Scientist: The target is a transcriptional regulator from Bacillales, possibly just one domain of it: MQKDKGVLHNKLHVLRAERKWTQKEVAERVQVSRQTIVSIEANKYNPSLILSFKLAQLFNVRIEDIFQYKERMNENE

The starting binder is an antibody Fv: VH: QITLKESGPTLVKPTQTLTLTCTVSGFSLTIRNVHWIRQPPGKALEWLGVIWYDGSPDYNAAFMSRLTITKDNSKNQVVLTMNNMDPVDTATYYCARESDQSAALDYWGQGTLVTVSS VL: DIQMTQSPSSLSASVGDRVTITCKASQDIELRLAWYQQKPGKAPKLLIYDGYNRATGVPDRFSGSGYGTDFTFTISSLQPEDIATYFCQQSEIDPWTFGQGTKLEIK

Computed backbone of the complex, before any changes:
């Protein structure tokens, strides 16, 4: 599997925490598995464009308020 | 009732390989991630790694060269293997379940003390 | 790695006191912060996740606040059963890291 040079930073957990929702509740509301939400928040999975719009609608924000593309630095983390 | 229990040797000699088994009950390893954490006597907890619901492991880079985490979903077992044990590896070893609320650990095993000594 | 620094390292307080423990992350972790209670000889117990949300069954006297690098854990009215060591934990990046702990004792 080829990985992109950049990474997708996301504030999904912040938006979720502000509403006191769990990862399970977000998954149910956007009709994906809980594991999908967990993987997105852990930066292990880049959501599809359709899922990104569903999340933006759920939180009543723009996609860019959730997800930001950053060029990969290849730093120790 | 959700439980995790660590089992394995309590005494290991330097250079030997440690194998610990975490037996879980009350939830499925096919839908929850399980972590390994250790606590040296009088020191902070150290995260060792995680096995994801899909069987993919992630490891703390500091241990990566000698650490393997595997699981058997049908036996409800998660297995930690750590090679080349050293006295500094003396610690209480825990397995813990990742929460379905957030990236945190909602249920922990009681822990097992592993002493590495000649 | 993200270093988590707690203060104070130990604390002695009376029943009924307000207790405050702080945790500082070496990098911005937004709200990826949890608090645990560990009683002697026992495994840690999750109290707070997402910086300020209480885990199920956790009494209202336990609370968390903060964002980014500076986080606070508060026990509004200390009870005898609250004798324990308290840890923060970040999950922003692997490896997950824990604070050194704050040992809380009753005067």
């Amino acid at each position: 599997m080829q990985k992109d040079k950049g990474v997708l930073h996301n504030k999904l957990h912040v938006l979720r925490a502000e509403r006191k929702w769990t990862q399970k509740e977000v998954a149910e509301r956007v009709q994906v598995s809980r594991q999908t939400i967990v993987s997105i928040e852990a930066n292990k999975y880049n959501p599809s464009l359709i899922l990104s719009f569903k999340l933006a609608q759920l939180f009543n924000v723009r996609i860019e308020d959730i997800f930001q593309y950053k060029e990969r630095m290849n730093e120790n983390e | 009732q959700i439980t995790l229990k660590e089992s394995g040797p309590t005494l290991v000699k330097p250079t030997q390989t440690l194998t610990l088994t975490c037996t879980v009950s009350g939830f499925s390893l096919t839908i929850r991630n399980v972590h390994w954490i250790r606590q040296p006597p009088g020191k902070a907890l150290e995260w060792l790694g995680v096995i994801w619901y899909d069987g993919s492991p992630d490891y703390n880079a500091a241990f990566m060269s000698r650490l393997t985490i595997t699981k058997d979903n049908s036996k409800n077992q998660v297995v930690l293997t750590m090679n080349n044990m050293d006295p500094v590896d003396t610690a209480t070893y825990y397995c813990a379940r990742e929460s379905d609320q957030s990236a945190a650990l909602d249920y922990w095993g009681q822990g097992t003390l592993v002493t590495v000594s000649s | 790695d993200i270093q988590m620094t707690q203060s104070p390292s130990s604390l002695s307080a009376s029943v009924g006191d307000r207790v405050t423990i702080t945790c500082k992350a070496s990098q911005d972790i937004e709200l990826r912060l949890a608090w645990y209670q560990q009683k002697p000889g026992k495994a840690p117990k999750l109290l707070i996740y997402d910086g300020y949300n209480r885990a199920t069954g956790v009494p209202d006297r336990f609370s968390g606040s903060g964002y980014g690098t500076d986080f606070t854990f508060t026990i509004s009215s200390l009870q005898p059963e609250d004798i324990a060591t308290y840890f923060c934990q970040q999950s922003e990046i692997d490896p997950w890291t824990f604070g050194q702990g704050t040992k809380l004792e009753i005067k």

Where do they meet?

Colleague: On a largely helical surface. The heavy chain covers target Thr22 to Lys24 and a patch from Arg34 to Lys44, while the light chain lies along target His9 to Lys20. Numbering runs sequentially along each chain, with no antibody scheme. All structures and outcomes here are computed predictions about the interface, not measurements.

Scientist: Will heavy-chain R32Y and A103P, with light-chain R32L, let the binder engage the target more strongly?

Colleague: No, far less strongly, by prediction. Light-chain Arg32 normally hydrogen-bonds to target His13 and the backbone of Glu41, heavy-chain Arg32 sits near target Arg34, and heavy-chain Ala103 grazes target Gln23. The variant cannot be placed reliably, so no single swap takes the blame. The start remains the parent sequence, on which the next step builds.

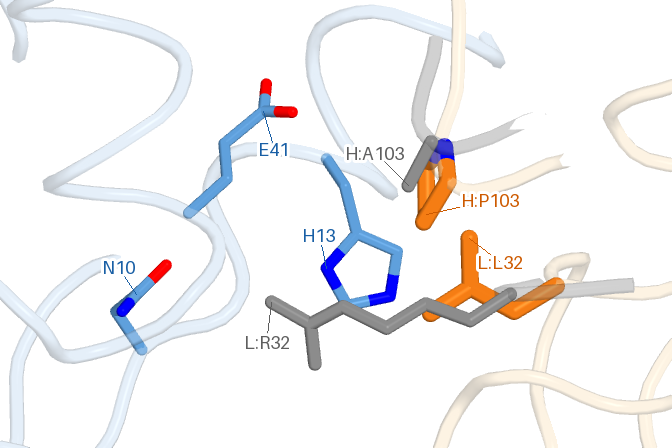
Light-chain R32L and heavy-chain A103P with target Asn10, His13 and Glu41, showing old side chains in gray, new ones in orange and target residues in blue. Throughout, dashed lines are the polar contacts of just the one model drawn; the text follows the consensus of the predictions, so the two can differ.

Scientist: What does heavy-chain R32D alone do to affinity?

Colleague: It raises predicted affinity. The arginine in this first heavy-chain binding loop puts a positive charge beside target Arg34, whereas aspartate forms a salt bridge with it. Turning repulsion into attraction probably explains the gain. This variant becomes the parent sequence.

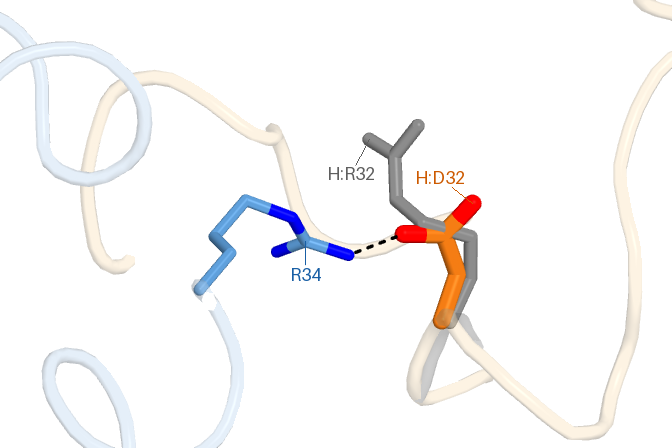
Heavy-chain R32D with target Arg34.

Scientist: Is the interaction likely to be reinforced by heavy-chain D32M with light-chain E30S and R32H?

Colleague: No, likely undermined, and the modelled pose changes. Methionine gives up the bridge to target Arg34, and serine loses the glutamate's contacts with target His9 and His13. The new histidine rests against target Tyr45, whereas the arginine meets His13 and Glu41. The individual costs cannot be separated.

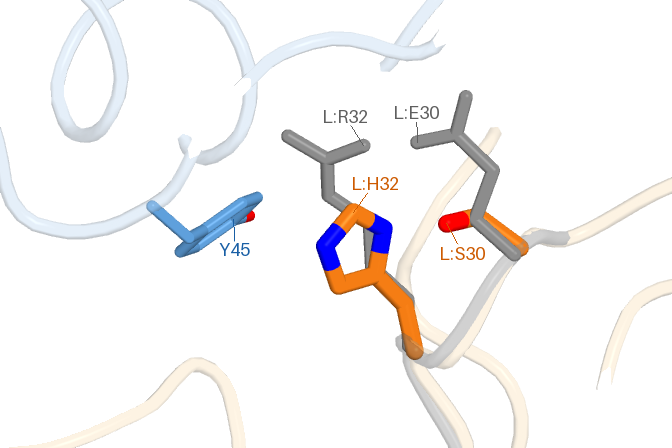
Light-chain E30S and R32H with target Tyr45, the old binder overlaid on the new pose.

Scientist: Will heavy-chain I31D and Q101D, with light-chain Y52S, make it engage more strongly?

Colleague: Yes, far more strongly in the prediction. Both aspartates keep their predecessors' contacts: position 31 with target Arg34 and Gln35, position 101 with target Arg16, Thr22 and Gln23. Serine trades the tyrosine's contacts with target Ala17 and Glu18 for a hydrogen bond to Lys20. Nearby, heavy-chain Asn33 gains a hydrogen bond to target Gln35, and heavy-chain Asp100 a salt bridge to target Arg34. Extra negative charge plausibly suits the target's arginines, though no swap is isolated. All three enter the parent sequence.

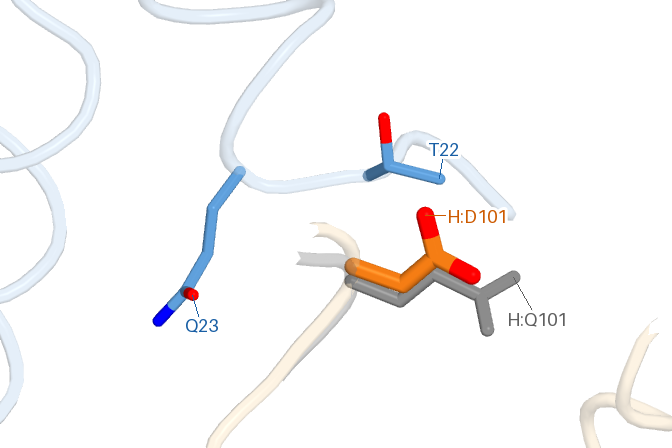
Heavy-chain Q101D with target Thr22 and Gln23.

Scientist: What do heavy-chain W52K and D58E, plus light-chain D50L, do to affinity?

Colleague: They are predicted to reduce it sharply. In the parent sequence, the tryptophan covers target Val38, Ser39, Ala42 and Lys44, heavy-chain Asp58 pairs with that lysine, and light-chain Asp50 pairs with target Arg16. With all three changed, no dependable pose emerges.

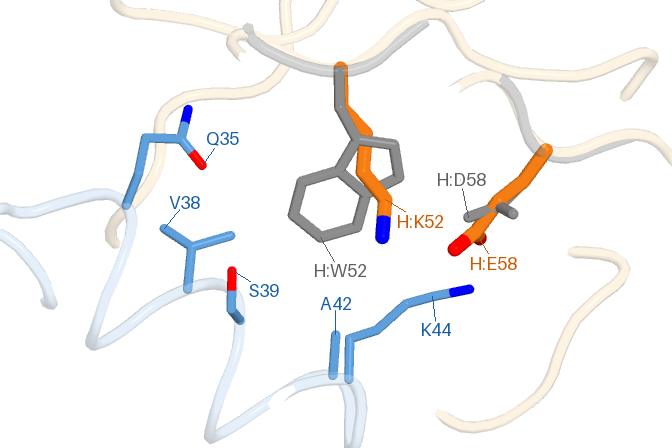
Heavy-chain W52K and D58E overlaid on the earlier pose, with target Val38, Ser39, Ala42 and Lys44.

Scientist: Is light-chain D50L on its own likely to reinforce the interaction?

Colleague: No, it is expected to undermine it badly. Leucine lies against target His13 and Ala17 but cannot replace the salt bridge to Arg16. The heavy chain also loses hydrogen bonds to target Gln23, Lys24 and Gln35, while gaining one to Ser39. Nonpolar contact seems a poor substitute for this charge pair.

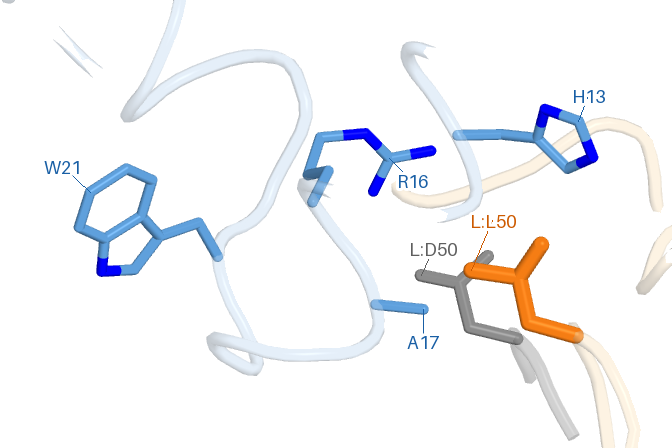
Light-chain D50L with target His13, Arg16, Ala17 and Trp21.

Scientist: Will heavy-chain S102T let the binder engage more strongly?

Colleague: No, much less strongly, as modelled. This serine in the third binding loop only brushes target Arg16 and Gln23, and threonine only brushes His13. Yet heavy-chain Asp100 loses its backbone bond to target Lys24 and its packing against Arg34, and heavy-chain Asn33 lets go of target Gln35. A new bond from heavy-chain Asp101 to target Gln23 does not compensate. Perhaps the branched side chain shifts the loop.

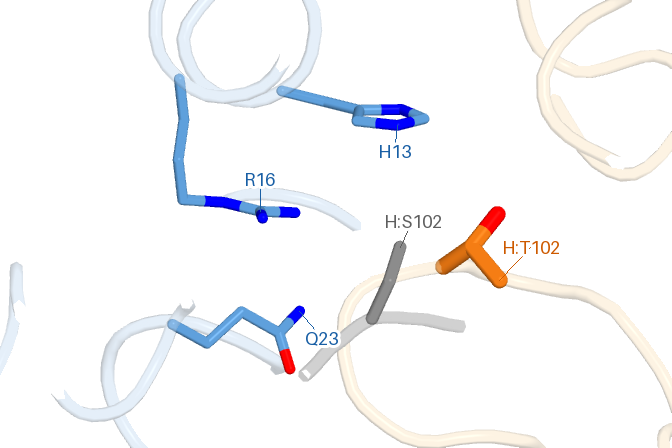
Heavy-chain S102T with target His13, Arg16 and Gln23.

Scientist: How does light-chain L31T affect affinity?

Colleague: Predicted affinity drops steeply. Leucine sits against Val14 on a target helix, and the threonine variant has no reliable placement. A shorter, more polar side chain may be unable to maintain that hydrophobic contact.

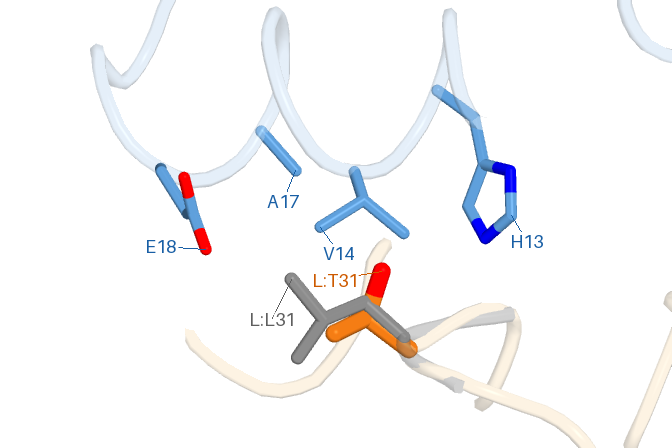
Light-chain L31T overlaid on the earlier pose, with target His13, Val14, Ala17 and Glu18.

Scientist: Are heavy-chain D100Q and S102Y, with light-chain E30W, likely to reinforce the interaction?

Colleague: No, the prediction has it severely undermined. Glutamine removes a charge that pairs with target Arg34, tyrosine replaces a small serine that scarcely meets the target, and tryptophan replaces a glutamate bonded to target His13. Lost charge or added bulk could be responsible, but the pose is too uncertain to tell.

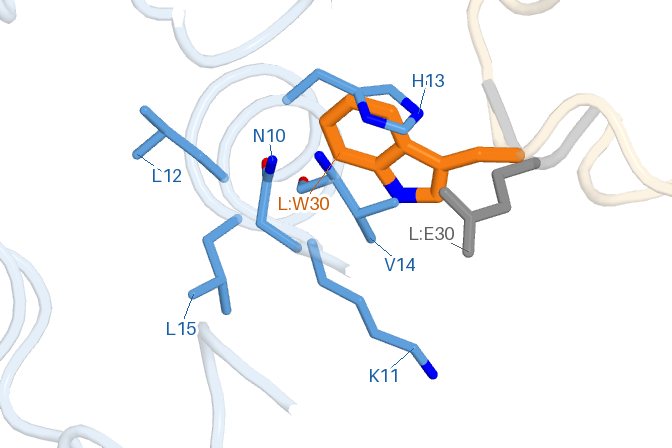
Light-chain E30W overlaid on the earlier pose, with target Asn10 through Leu15.

Scientist: Will heavy-chain W52I give stronger engagement?

Colleague: No, far weaker, by prediction, with no trustworthy pose. Isoleucine is still hydrophobic, but it probably cannot span target Val38, Ser39, Ala42 and Lys44 as the broad tryptophan ring does.

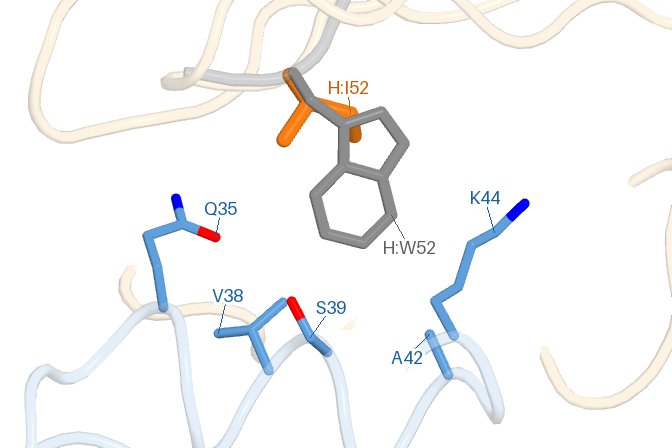
Heavy-chain W52I overlaid on the earlier pose, with target Val38, Ser39, Ala42 and Lys44.

Scientist: What happens to affinity with heavy-chain N33H and D101S, plus light-chain E30A?

Colleague: Computed affinity falls a long way. All three original residues make hydrogen bonds: the asparagine to target Gln35, the aspartate to target Arg16 and Gln23 through backbone contacts, and the glutamate to target His13. The variant finds no convincing position, so which swap matters most stays open.

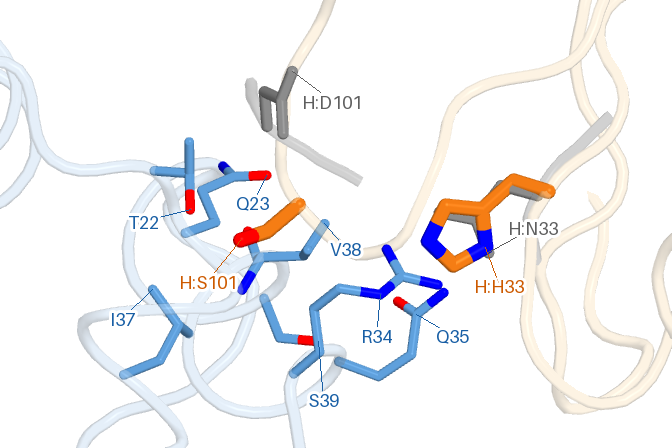
Heavy-chain D101S and N33H overlaid on the earlier pose, with target Thr22, Gln23, Arg34 and Gln35.

Scientist: Is the interaction likely to be reinforced by heavy-chain D32Y with light-chain R32F and S52F?

Colleague: No, it is predicted to be greatly undermined. The rings settle against target Arg34, His13 and Lys20 respectively, but the original residues' salt bridge and hydrogen bonds disappear. Light-chain Asp50 picks up target His13 while other contacts are lost. Taken together, the swaps suggest that aromatic packing cannot stand in for these polar pairings.

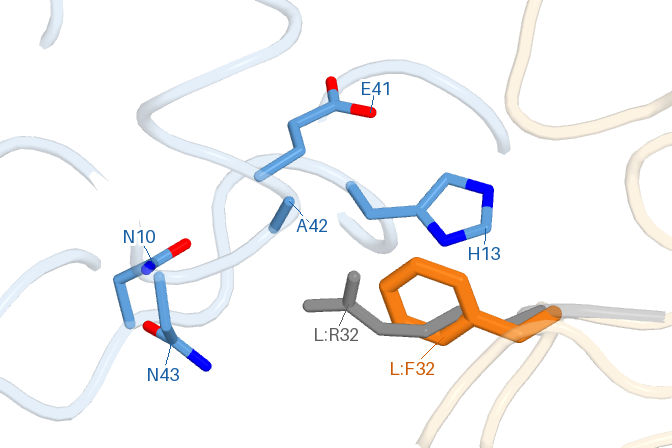
Light-chain R32F with target Asn10, His13 and Glu41.

Scientist: Will heavy-chain D31E and Y53F, with light-chain D94N, let it engage more strongly?

Colleague: No, about as strongly, as modelled. Glutamate preserves the backbone hydrogen bonding with target Arg34 and Gln35, and phenylalanine still leans on Gln35, so the tyrosine hydroxyl looks dispensable. The light-chain swap loses only a glancing contact with target Lys44. The parent sequence stays.

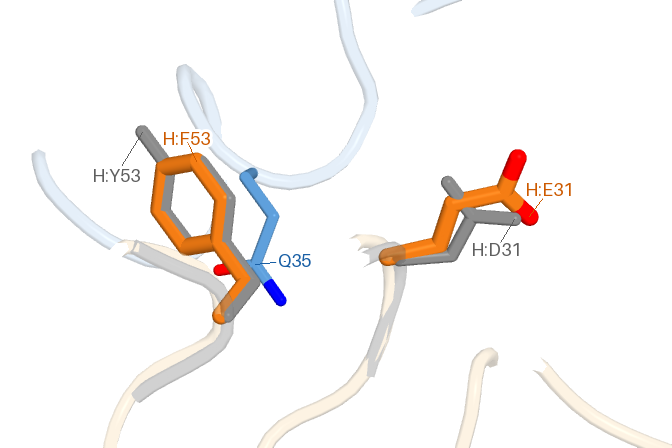
Heavy-chain D31E and Y53F with target Gln35.

Scientist: What does light-chain N53Y do to affinity?

Colleague: It reduces predicted affinity. Tyrosine still lies against target Lys20 and adds packing and a backbone bond at Ala17, but drops the asparagine's hydrogen bond to Lys20. Heavy-chain Asp100 also loses its backbone bond to target Lys24. The losses apparently outweigh the additions.

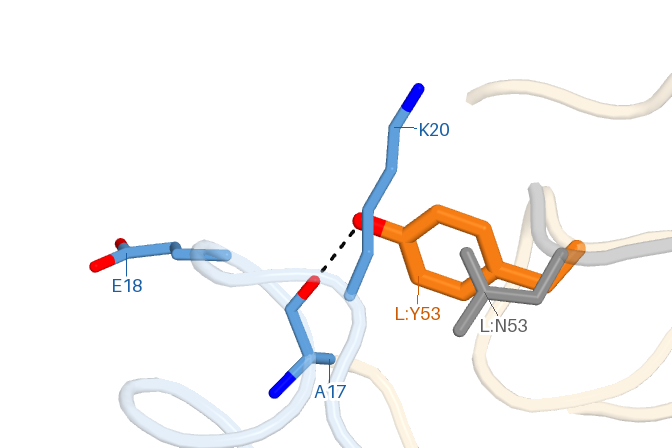
Light-chain N53Y with target Ala17, Glu18 and Lys20.

Scientist: Is light-chain E30I likely to reinforce the interaction?

Colleague: No, it is expected to weaken it greatly. Isoleucine touches target His13 and Val14 as glutamate does, but its side chain cannot hydrogen-bond to the histidine, which may be the main cost. Light-chain Tyr67 also leaves target Val14, and the backbone bond to target Lys24 goes.

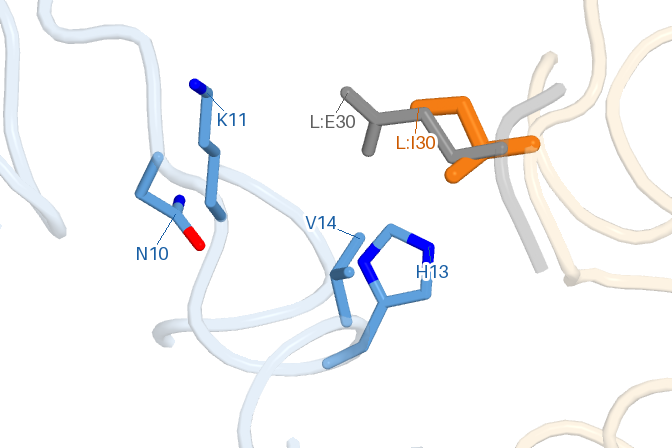
Light-chain E30I with target Asn10, Lys11, His13 and Val14.

Scientist: Will heavy-chain D101E make the binder engage more strongly?

Colleague: No, about as strongly in the prediction. The longer acid keeps the contacts with target Arg16, Thr22 and Gln23, perhaps because they rely largely on backbone. Heavy-chain Asp100 loses its salt bridge to target Arg34 at no evident cost. The swap is not carried forward.

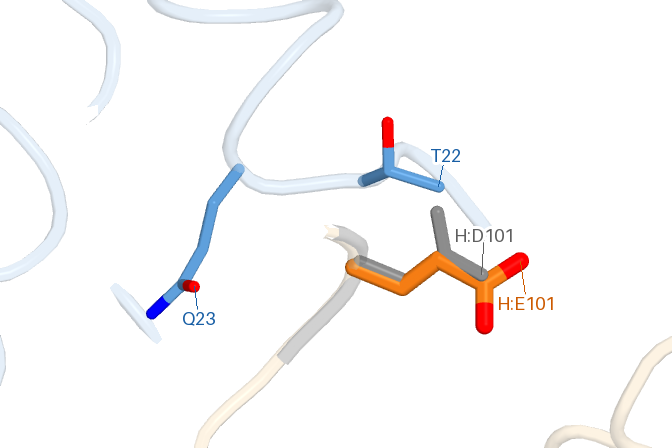
Heavy-chain D101E with target Thr22 and Gln23.

Scientist: What do heavy-chain Y53L and light-chain R32Y and N53L do to affinity?

Colleague: They cut predicted affinity heavily. The swaps remove the ring against target Gln35, the arginine bonded to target His13 and Glu41, and the amide bonded to target Lys20. Without a credible pose, the new contacts are unknown.

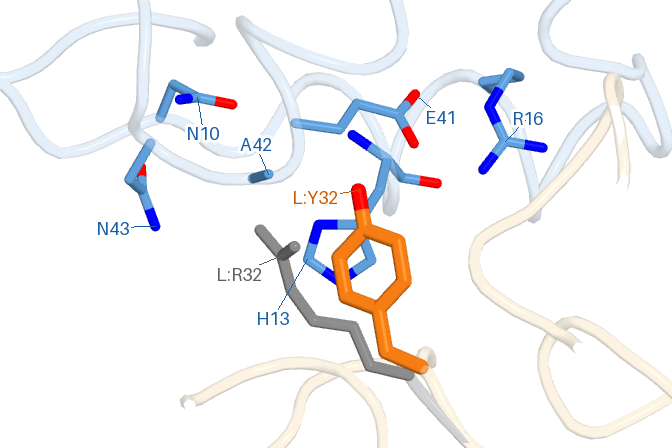
Light-chain R32Y overlaid on the earlier pose, with target His13, Arg16 and Glu41.

Scientist: Is the interaction likely to be reinforced by light-chain E30T?

Colleague: No, likely undermined, according to the prediction. Threonine keeps a hydrogen bond to target His13 and contact with Val14, but lacks the glutamate's charge and its packing against His13. Light-chain Arg32 exchanges its hydrogen bond to that histidine for a salt bridge to target Glu41, while light-chain Glu92 bonds to the histidine instead. Keeping a polar group may explain why threonine costs less than isoleucine.

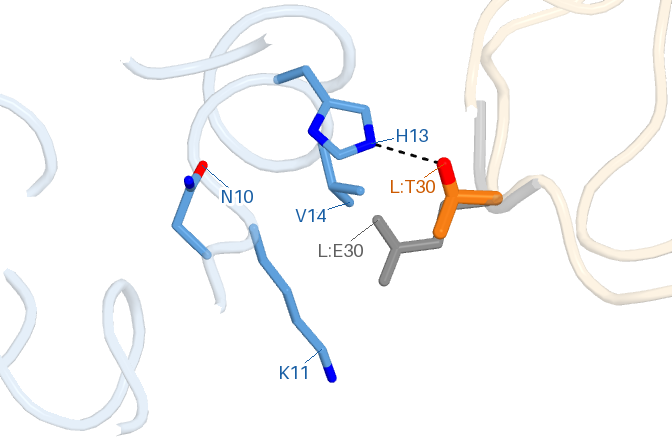
Light-chain E30T with target Asn10, Lys11, His13 and Val14.

Scientist: Which design comes out best overall?

Colleague: The one carrying heavy-chain I31D, R32D and Q101D with light-chain Y52S. It is predicted to bind far better than the start, with moderate confidence in the modelled interface.

Its sequence is: VH: QITLKESGPTLVKPTQTLTLTCTVSGFSLTDDNVHWIRQPPGKALEWLGVIWYDGSPDYNAAFMSRLTITKDNSKNQVVLTMNNMDPVDTATYYCARESDDSAALDYWGQGTLVTVSS VL: DIQMTQSPSSLSASVGDRVTITCKASQDIELRLAWYQQKPGKAPKLLIYDGSNRATGVPDRFSGSGYGTDFTFTISSLQPEDIATYFCQQSEIDPWTFGQGTKLEIK

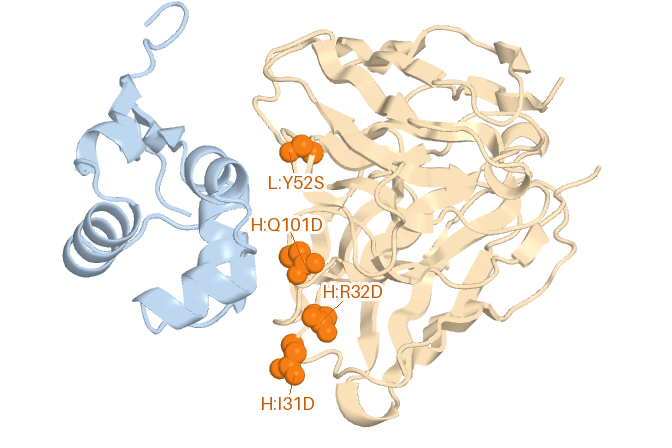
The whole final complex, with the target pale blue, the binder pale orange and side chains that differ from the start as orange spheres.

Scientist: So what does this target want from a binder?

Colleague: The predictions favor acids facing its basic residues, most clearly heavy-chain Asp32 at target Arg34 and light-chain Asp50 at target Arg16. Heavy-chain Asp58 and Asp100 make similar pairs, though neither is swapped alone, and either acid fits heavy-chain positions 31 and 101.

For packing, they favor heavy-chain Trp52 across the patch around target Val38, light-chain Leu31 on target Val14, and tyrosine or phenylalanine at heavy-chain position 53. For hydrogen bonds, they favor light-chain Glu30 at target His13 and light-chain Asn53 at target Lys20, joined by light-chain Arg32 and Ser52, whose support comes only from combined swaps.

They argue against positive charge beside target Arg34, shrinking the tryptophan or leucine, and trading polar partners for hydrophobic bulk. They also favor keeping serine at heavy-chain position 102, where even an added methyl group is costly despite little direct contact.